Designing a minibinder against an MmcQ/YjbR family protein

A histidine sat at the heart of the binding site on the target, an MmcQ/YjbR family DNA-binding protein from Bacillota, with hydrophobic side chains beside it and charged ones farther out. All structures and outcomes described here were computed, not measured.

Target sequence: MNKKELAAHCLTQTGAREDYPFGPDPLVMKVASKMFALISDEGGFDNIALKCEPETAYLLRQQYAAVKPGYHLNKQHWNTVVMDGTVPDEEIRAMIDHSYALVARKLTRAEKQSLGL

Starting binder, 64 residues: QSVDRIFIRTLIRLVARAQRVLARRAAAAAAGKATPQQRADDAEFESRLRRLQRELVRLLRRNQ

Structure prediction before any mutation:
């Protein structure tokens, strides 16, 4: 998947929106005020940083060399997935969906109601 | 509800895949194809997977 495809999948999630709090890179995906994905092309490959529980993050890094600790983020709760072609697209979509759900389920009741969650 | 369903569904997927990976690594170890470091890594992998499985069971009970 490339940056455009990654962003398109993130935007399929209810209440997901794009933001550029740091300029044109990274593209930040938010639900309410919370980040669930950061999409960048720094370093020669498209990449996406995704939130995970520490146990899930560890297991994914053991399964995929392209899954690395989150760069400039809490390494226990964020992984960076490099788009080097070694991680199947279906797995990348599942990781996006998991990150979104992890963040969205912790929103306040008022935030969830406002978004139709 | 819908966010909890997505979370549980994706967690089920992650657990199922991790179980298959562990089974493959266990088979390699049984065939004598695992180094001591790989055996230690497999033990840590299994330990973390079991913690995640317990959390999944807890979530399934809470959301019934």
């Amino acid at each position: 998947m490339n940056k455009k495809e990654l962003a398109a999948h993130c935007l399929t999630q209810t209440g997901a929106r794009e933001d550029y709090p740091f300029g044109p890179d990274p593209l930040v995906m938010k639900v309410a005020s919370k980040m669930f994905a950061l999409i960048s092309d720094e370093g020669g490959f498209d990449n996406i940083a995704l939130k995970c529980e520490p146990e899930t993050a560890y297991l994914l890094r053991q399964q995929y060399a392209a899954v690395k600790p989150g760069y400039h983020l809490n390494k226990q709760h964020w992984n960076t997935v490099v788009m080097d072609g070694t991680v199947p697209d279906e797995e990348i979509r599942a990781m996006i969906d998991h990150s979104y759900a992890l963040v969205a389920r912790k929103l306040t009741r008022a935030e969830k109601q406002s978004l139709g969650l | 509800q819908s966010v909890d369903r997505i979370f549980i569904r994706t967690l089920i997927r992650l657990v199922a895949r991790a179980q298959r990976v562990l089974a493959r690594r266990a088979a390699a170890a049984a065939a004598g194809k695992a180094t001591p470091q790989q055996r230690a890594d497999d033990a840590e992998f299994e330990s973390r997977l079991r913690r995640l499985q317990r959390e999944l069971v807890r979530l399934l009970r809470r959301n019934q």

The binder's first helix laid Phe7, Thr10, Leu11 and Leu14 against that histidine, His98, while its Arg13 and Arg17 paired with target Glu91. Its second helix covered target Glu55, Tyr58 and Leu59. Each step mutated the incumbent, the best binder so far.

Step 1. Changing threonine 10 to phenylalanine and glutamate 44 to lysine was predicted to weaken binding. Thr10 had hydrogen-bonded to target His98. The ring reached further, to target Thr56, Leu60, Ala94 and Met95, but gave up that bond, while Lys44 only grazed target Tyr58. The extra hydrophobic contact apparently did not repay the losses.

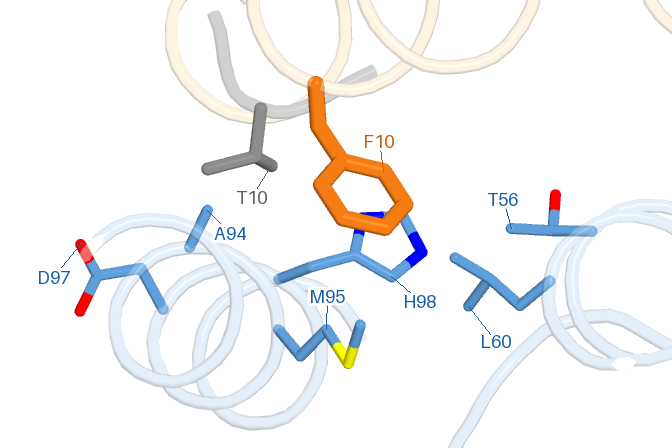
Threonine 10 to phenylalanine, with the old side chain gray, the new one orange, and target residues including Leu60, Met95 and His98 blue. Each close-up shows one of several predicted models, with close polar atoms joined by dashes; only those that persist from model to model count as bonds in the text.

Step 2. Isoleucine 6 to valine with phenylalanine 7 to tryptophan was predicted to destabilize the complex. The shorter Val6 lost its packing on target Asp97 and Ala101. Trp7 hydrogen-bonded to target His98 but left Ala101, Leu102 and Arg105 for the area around Thr56 and Met95, suggesting that the larger ring did not fit the original seat.

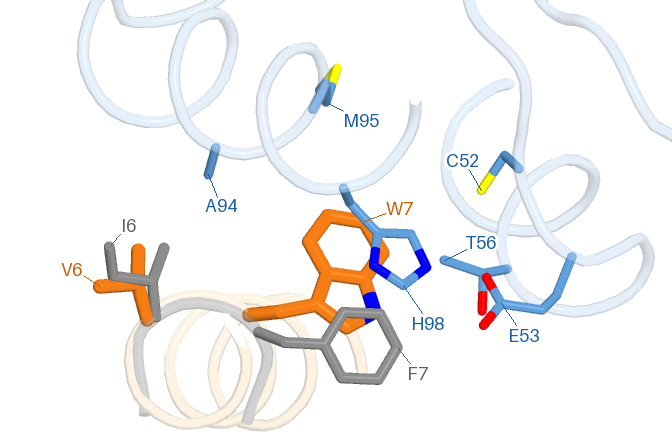
Phenylalanine 7 to tryptophan and isoleucine 6 to valine near target Thr56, Met95 and His98, with the old binder laid onto the new pose.

Step 3. Leucine 14 to phenylalanine and arginine 48 to histidine were predicted to weaken binding greatly. Leu14 had touched target Thr56, Leu60 and His98, and Arg48 had formed a salt bridge with target Glu55. The variant could not be placed reliably, so contacts could not show which mutation was responsible.

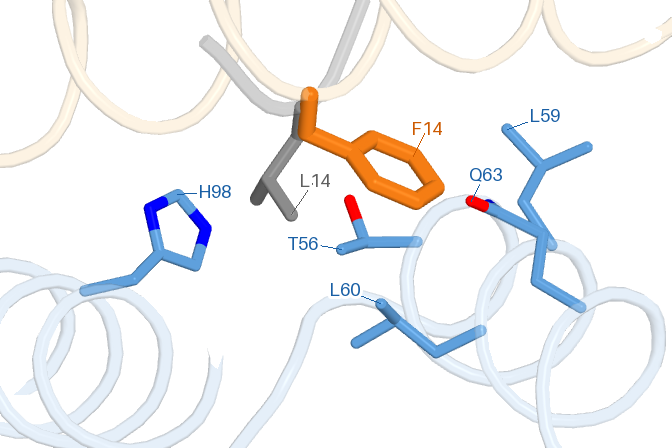
Leucine 14 to phenylalanine, laid onto the earlier pose beside target Thr56, Leu60 and His98.

Step 4. A large destabilization was predicted for isoleucine 6 to valine with arginine 17 to leucine. Leu17 still touched target Glu91 but could supply neither arginine's salt bridge to it nor the hydrogen bond to target Tyr64. Binder Arg13 also lost its bridge, and Val6 scarcely reached target Ala101, so polar and packing losses probably combined.

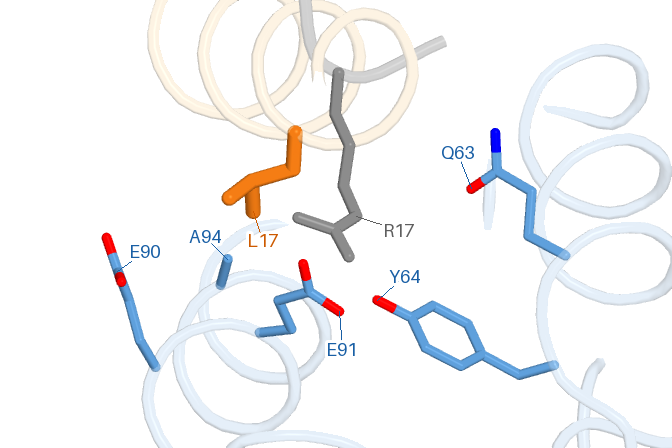
Arginine 17 to leucine beside target Gln63, Tyr64 and Glu91.

Step 5. Mutating arginine 17 to serine and arginine 48 to aspartate was predicted to weaken binding severely. No dependable pose emerged. The arginines had paired with target Glu91 and Glu55, one from each helix, and removing both while adding a negative charge plausibly suited this acidic surface poorly.

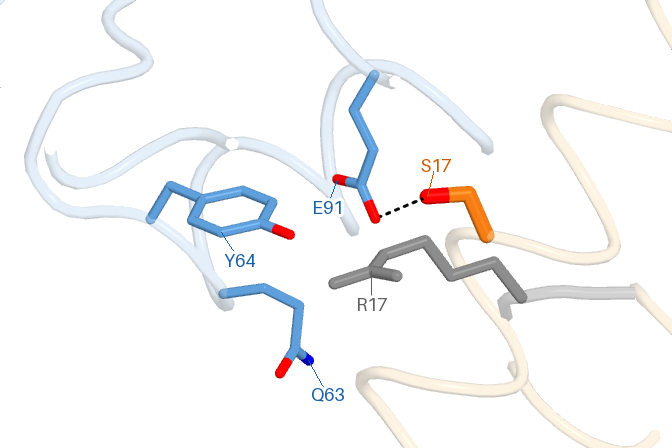
Arginine 17 to serine with target Gln63, Tyr64 and Glu91.

Step 6. Threonine 10 to arginine with arginine 13 to histidine was predicted to destabilize the complex strongly. Arg10 took over the salt bridge to target Glu91, but the hydrogen bond to target His98 vanished and His13 made no lasting contact. Binder Val3 also left target Ala104, Arg105 and Leu117, suggesting that the first helix had shifted.

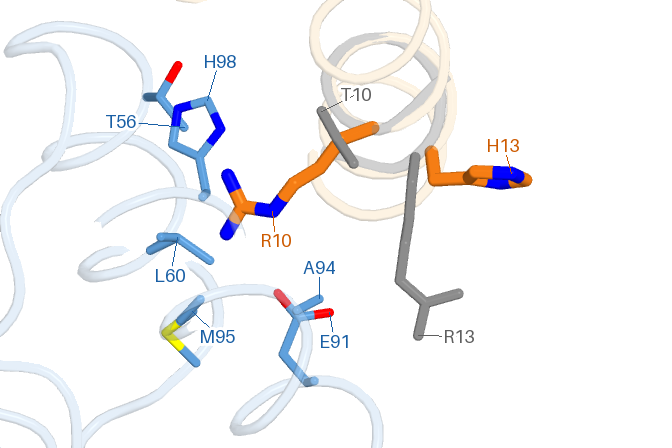
Threonine 10 to arginine and arginine 13 to histidine near target Glu91 and His98, with the old binder laid onto the new pose.

Step 7. Much weaker binding was predicted for arginine 48 to tryptophan with leucine 49 to phenylalanine. These second-helix neighbours had engaged target Glu55, Tyr58 and Leu59. Two bulky rings may have crowded that patch while removing a charge pair, though the variant's placement was too uncertain to tell.

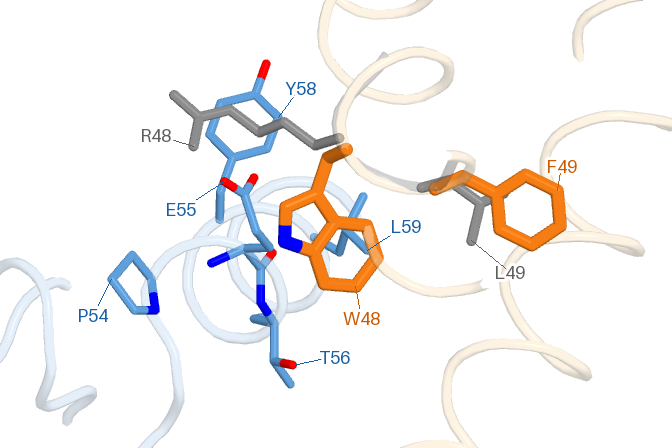
Arginine 48 to tryptophan and leucine 49 to phenylalanine, laid onto the earlier pose near target Glu55, Tyr58 and Leu59.

Step 8. Valine 3 to proline and phenylalanine 7 to tyrosine were predicted to strengthen binding, and both entered the incumbent. Tyr7 kept the old ring's packing and added a hydrogen bond to target Glu53. Pro3 rested on target Ala104, Arg105 and Leu117 from the start of the helix, where proline is generally tolerated. Either mutation could have supplied the gain, which came although binder Arg17 lost its bridge to target Glu91.

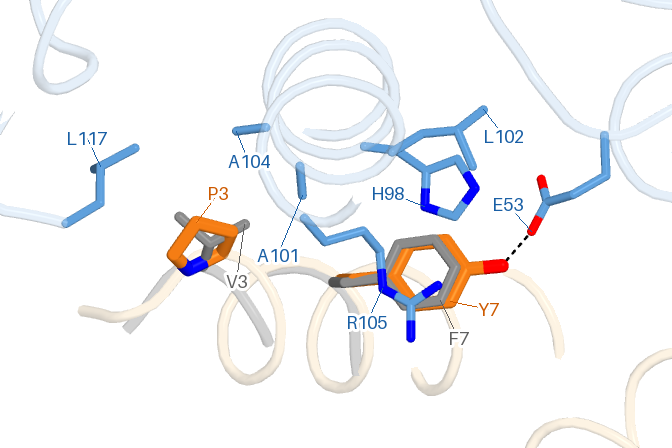
Phenylalanine 7 to tyrosine and valine 3 to proline with target Glu53, His98, Arg105 and Leu117.

Step 9. Glutamate 44 to lysine with leucine 59 to valine was predicted to leave binding about unchanged, and neither was kept. Lys44 lay against target Tyr58 as glutamate had, suggesting that charge mattered little there. Binder position 59 only brushed target Arg105 with either side chain.

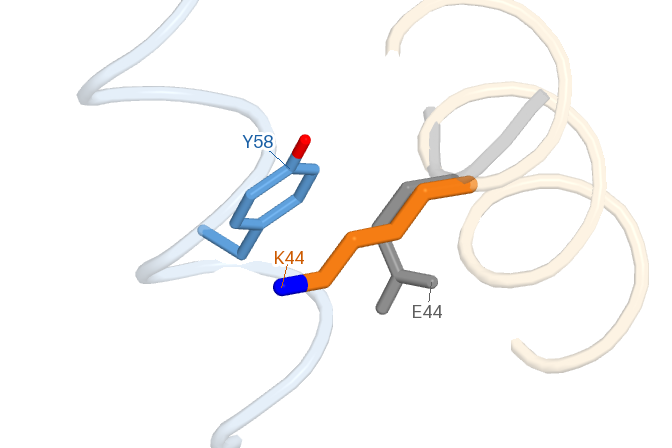
Glutamate 44 to lysine beside target Tyr58.

Step 10. Changing valine 21 to alanine and arginine 48 to valine was predicted to weaken binding. Ala21 still met target Gln63, and Val48 still touched target Glu55, Tyr58 and Leu59. With that packing preserved, the missing salt bridge from position 48 to Glu55 was the likeliest cause.

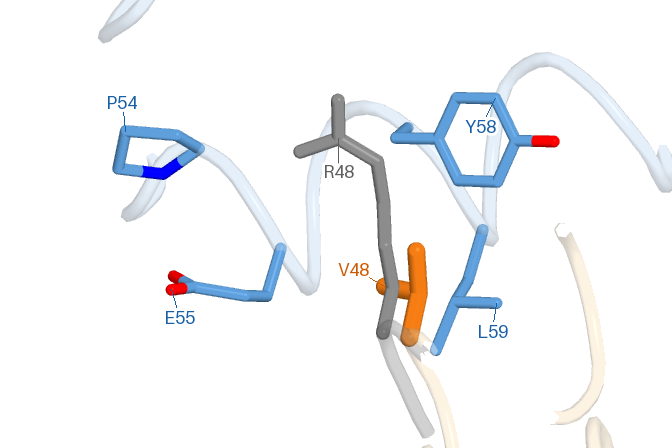
Arginine 48 to valine with target Glu55, Tyr58 and Leu59.

Step 11. Threonine 10 to lysine and leucine 52 to aspartate were predicted to destabilize the complex greatly. Thr10 had sat against target Asp97 and His98, and Leu52 against target Glu55 and Leu59. No trustworthy arrangement was found, but burying new charges, including an acid beside Glu55, was a plausible liability.

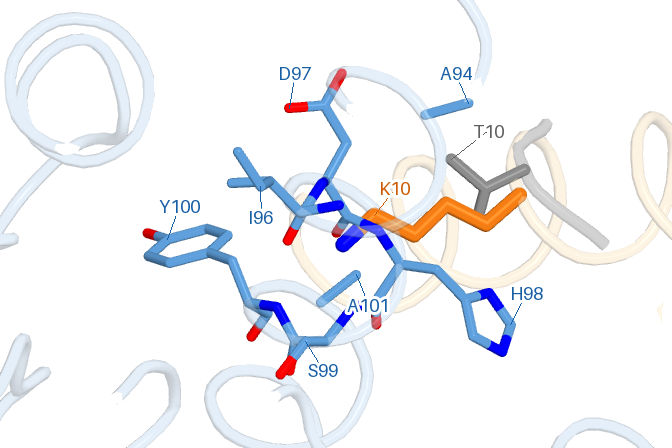
Threonine 10 to lysine, laid onto the earlier pose near target Ala94, Asp97 and His98.

Step 12. Weaker binding was predicted for arginine 13 to histidine with alanine 18 to threonine. His13 replaced the salt bridge to target Glu91 with a hydrogen bond, and Thr18 gained one to target Gln63, which alanine had hardly reached. However, binder Leu14 lost target His98, and binder Arg51 and Leu52 stopped packing against target Glu55. Those indirect losses may have outweighed the new bonds.

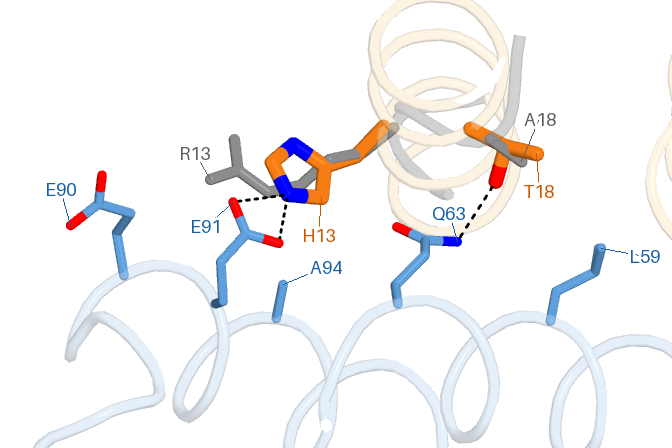
Arginine 13 to histidine and alanine 18 to threonine with target Leu59, Gln63 and Glu91.

Step 13. Arginine 9 to serine with arginine 48 to glutamate was predicted to weaken binding sharply. Arg9 had only skimmed target Asp97, and serine found no steady partner. The binder adopted a different pose, with Glu48 faintly touching target Met35 and Leu73. Repulsion from target Glu55, formerly the partner of Arg48, was a reasonable explanation.

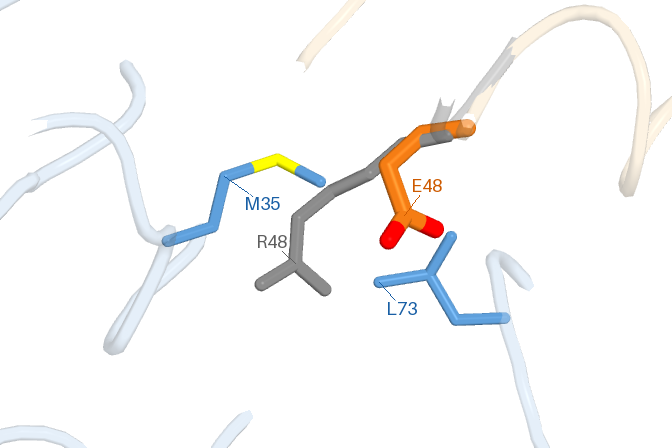
Arginine 48 to glutamate near target Met35 and Leu73, with the old binder laid onto the new pose.

Step 14. Mutating isoleucine 6 to alanine and phenylalanine 45 to isoleucine was predicted to destabilize the complex severely. Ala6 gave up nearly all packing against target Asp97, Tyr100 and Ala101. Ile45 retained target Leu59 and Gln62 but lost Tyr58 and Gln63. The smaller side chains probably left both helices underpacked against the target.

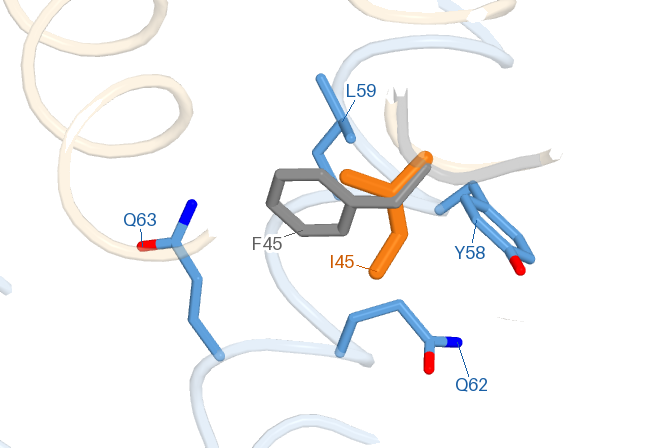
Phenylalanine 45 to isoleucine with target Tyr58, Leu59, Gln62 and Gln63.

Step 15. Tyrosine 7 to arginine and threonine 10 to serine were predicted to weaken binding greatly. Both original residues had pressed against target His98. Losing the aromatic ring and threonine's methyl group may have undone this central packing, although no reliable pose was available to check.

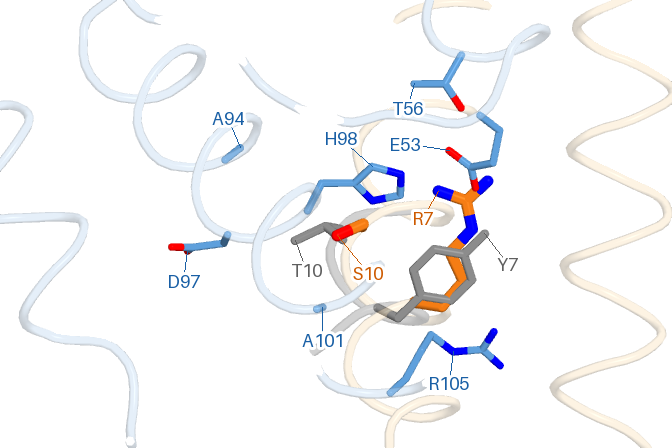
Tyrosine 7 to arginine and threonine 10 to serine, laid onto the earlier pose near target Glu53, Asp97 and His98.

Step 16. A far less stable complex was predicted for leucine 14 to threonine with arginine 17 to proline. Thr14 no longer reached target His98, and Pro17 lacked arginine's hydrogen bonds to target Gln63 and Tyr64. Unlike Pro3, this proline fell mid-helix, where a distortion could explain why binder Pro3 and Ile6 also lost contacts.

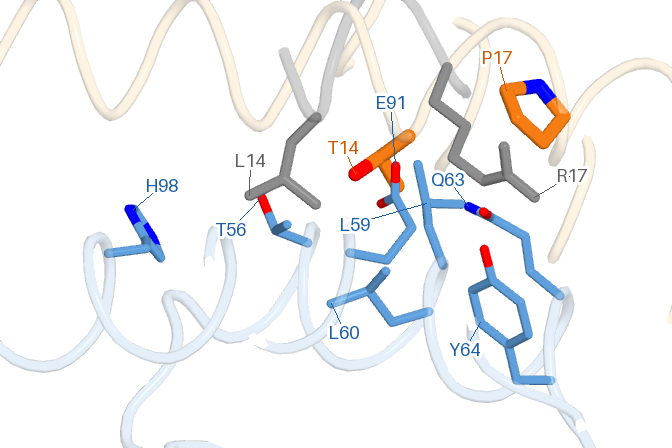
Leucine 14 to threonine and arginine 17 to proline with target Leu60, Gln63, Tyr64 and His98.

Step 17. Arginine 17 to phenylalanine with arginine 25 to histidine was predicted to weaken binding. Phe17 exchanged hydrogen bonds for packing on target Leu60, Gln63 and Tyr64, while the shorter His25 lost the bonds to target Gln62 and its backbone. This polar edge seemed to prefer long hydrogen-bond donors.

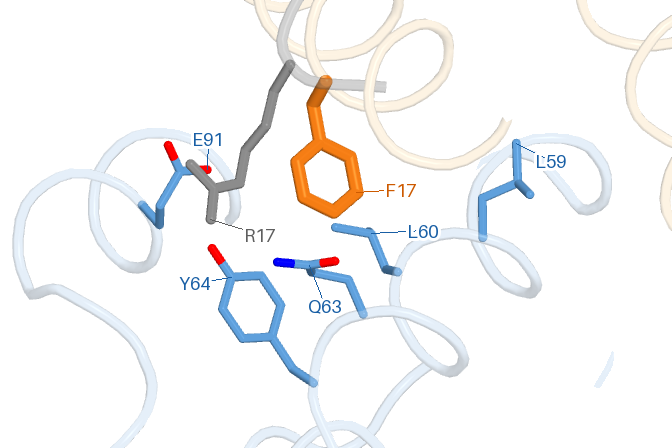
Arginine 17 to phenylalanine with target Leu60, Gln63 and Tyr64.

Step 18. Arginine 13 to histidine and leucine 14 to phenylalanine were predicted to stabilize the complex, and both entered the incumbent. Phe14 kept leucine's contacts and extended to target Glu91, Ala94 and Met95, probably filling spare room beside His98. His13 hydrogen-bonded to Glu91 while binder Arg17 regained its salt bridge there, although binder Tyr7 lost its bond to target Glu53. Each mutation had appeared in unsuccessful pairs, so its effect could not be read apart from its partner's.

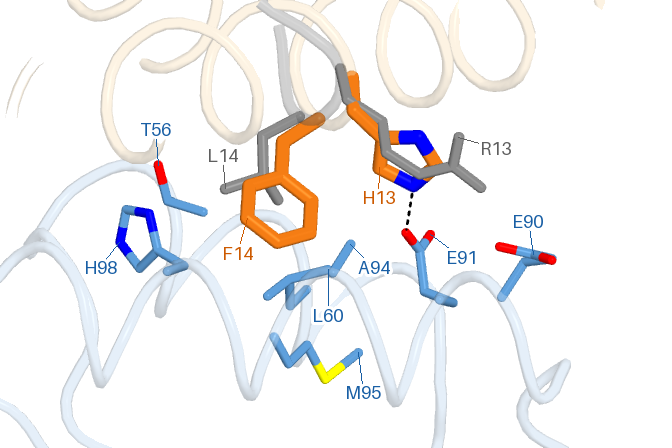
Leucine 14 to phenylalanine and arginine 13 to histidine with target Leu60, Glu91, Met95 and His98.

The best design carried Pro3, Tyr7, His13 and Phe14, and was predicted to bind far more strongly than the starting binder, with a confidently modelled interface.

Final sequence: QSPDRIYIRTLIHFVARAQRVLARRAAAAAAGKATPQQRADDAEFESRLRRLQRELVRLLRRNQ

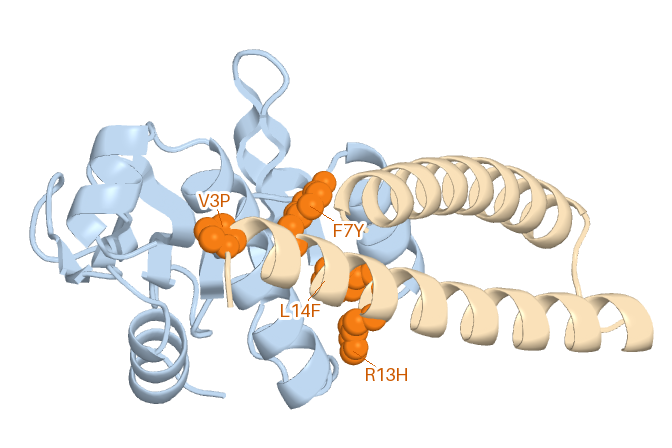
The whole final complex, with the target pale blue, the binder pale orange and the side chains that differ from the start as orange spheres.

Because mutations came in pairs, the preferences of single positions remained inferences. Around target His98, the predictions favored tyrosine or phenylalanine at binder position 7, a hydrogen-bonding threonine at 10, and phenylalanine at 14 together with histidine at 13. Binder Pro3 and Ile6 extended the packing along the first helix, while Phe45 and Leu49 on the second covered target Leu59. Around this core, the predictions favored long, positively charged side chains: binder Arg48 for target Glu55, Arg17 for target Glu91 or Tyr64, and Arg25 for the backbone of target Gln62. Position 44 appeared to accept either charge.

Every pair that replaced binder Ile6, Thr10, Arg17 or Arg48 was predicted to weaken binding. The predictions also argued against acidic residues facing target Glu55, tryptophan or arginine at position 7, smaller side chains at 14 and 45, and proline in mid-helix. Overall, they favored a closely fitted aromatic core with its surrounding salt bridges and hydrogen bonds preserved.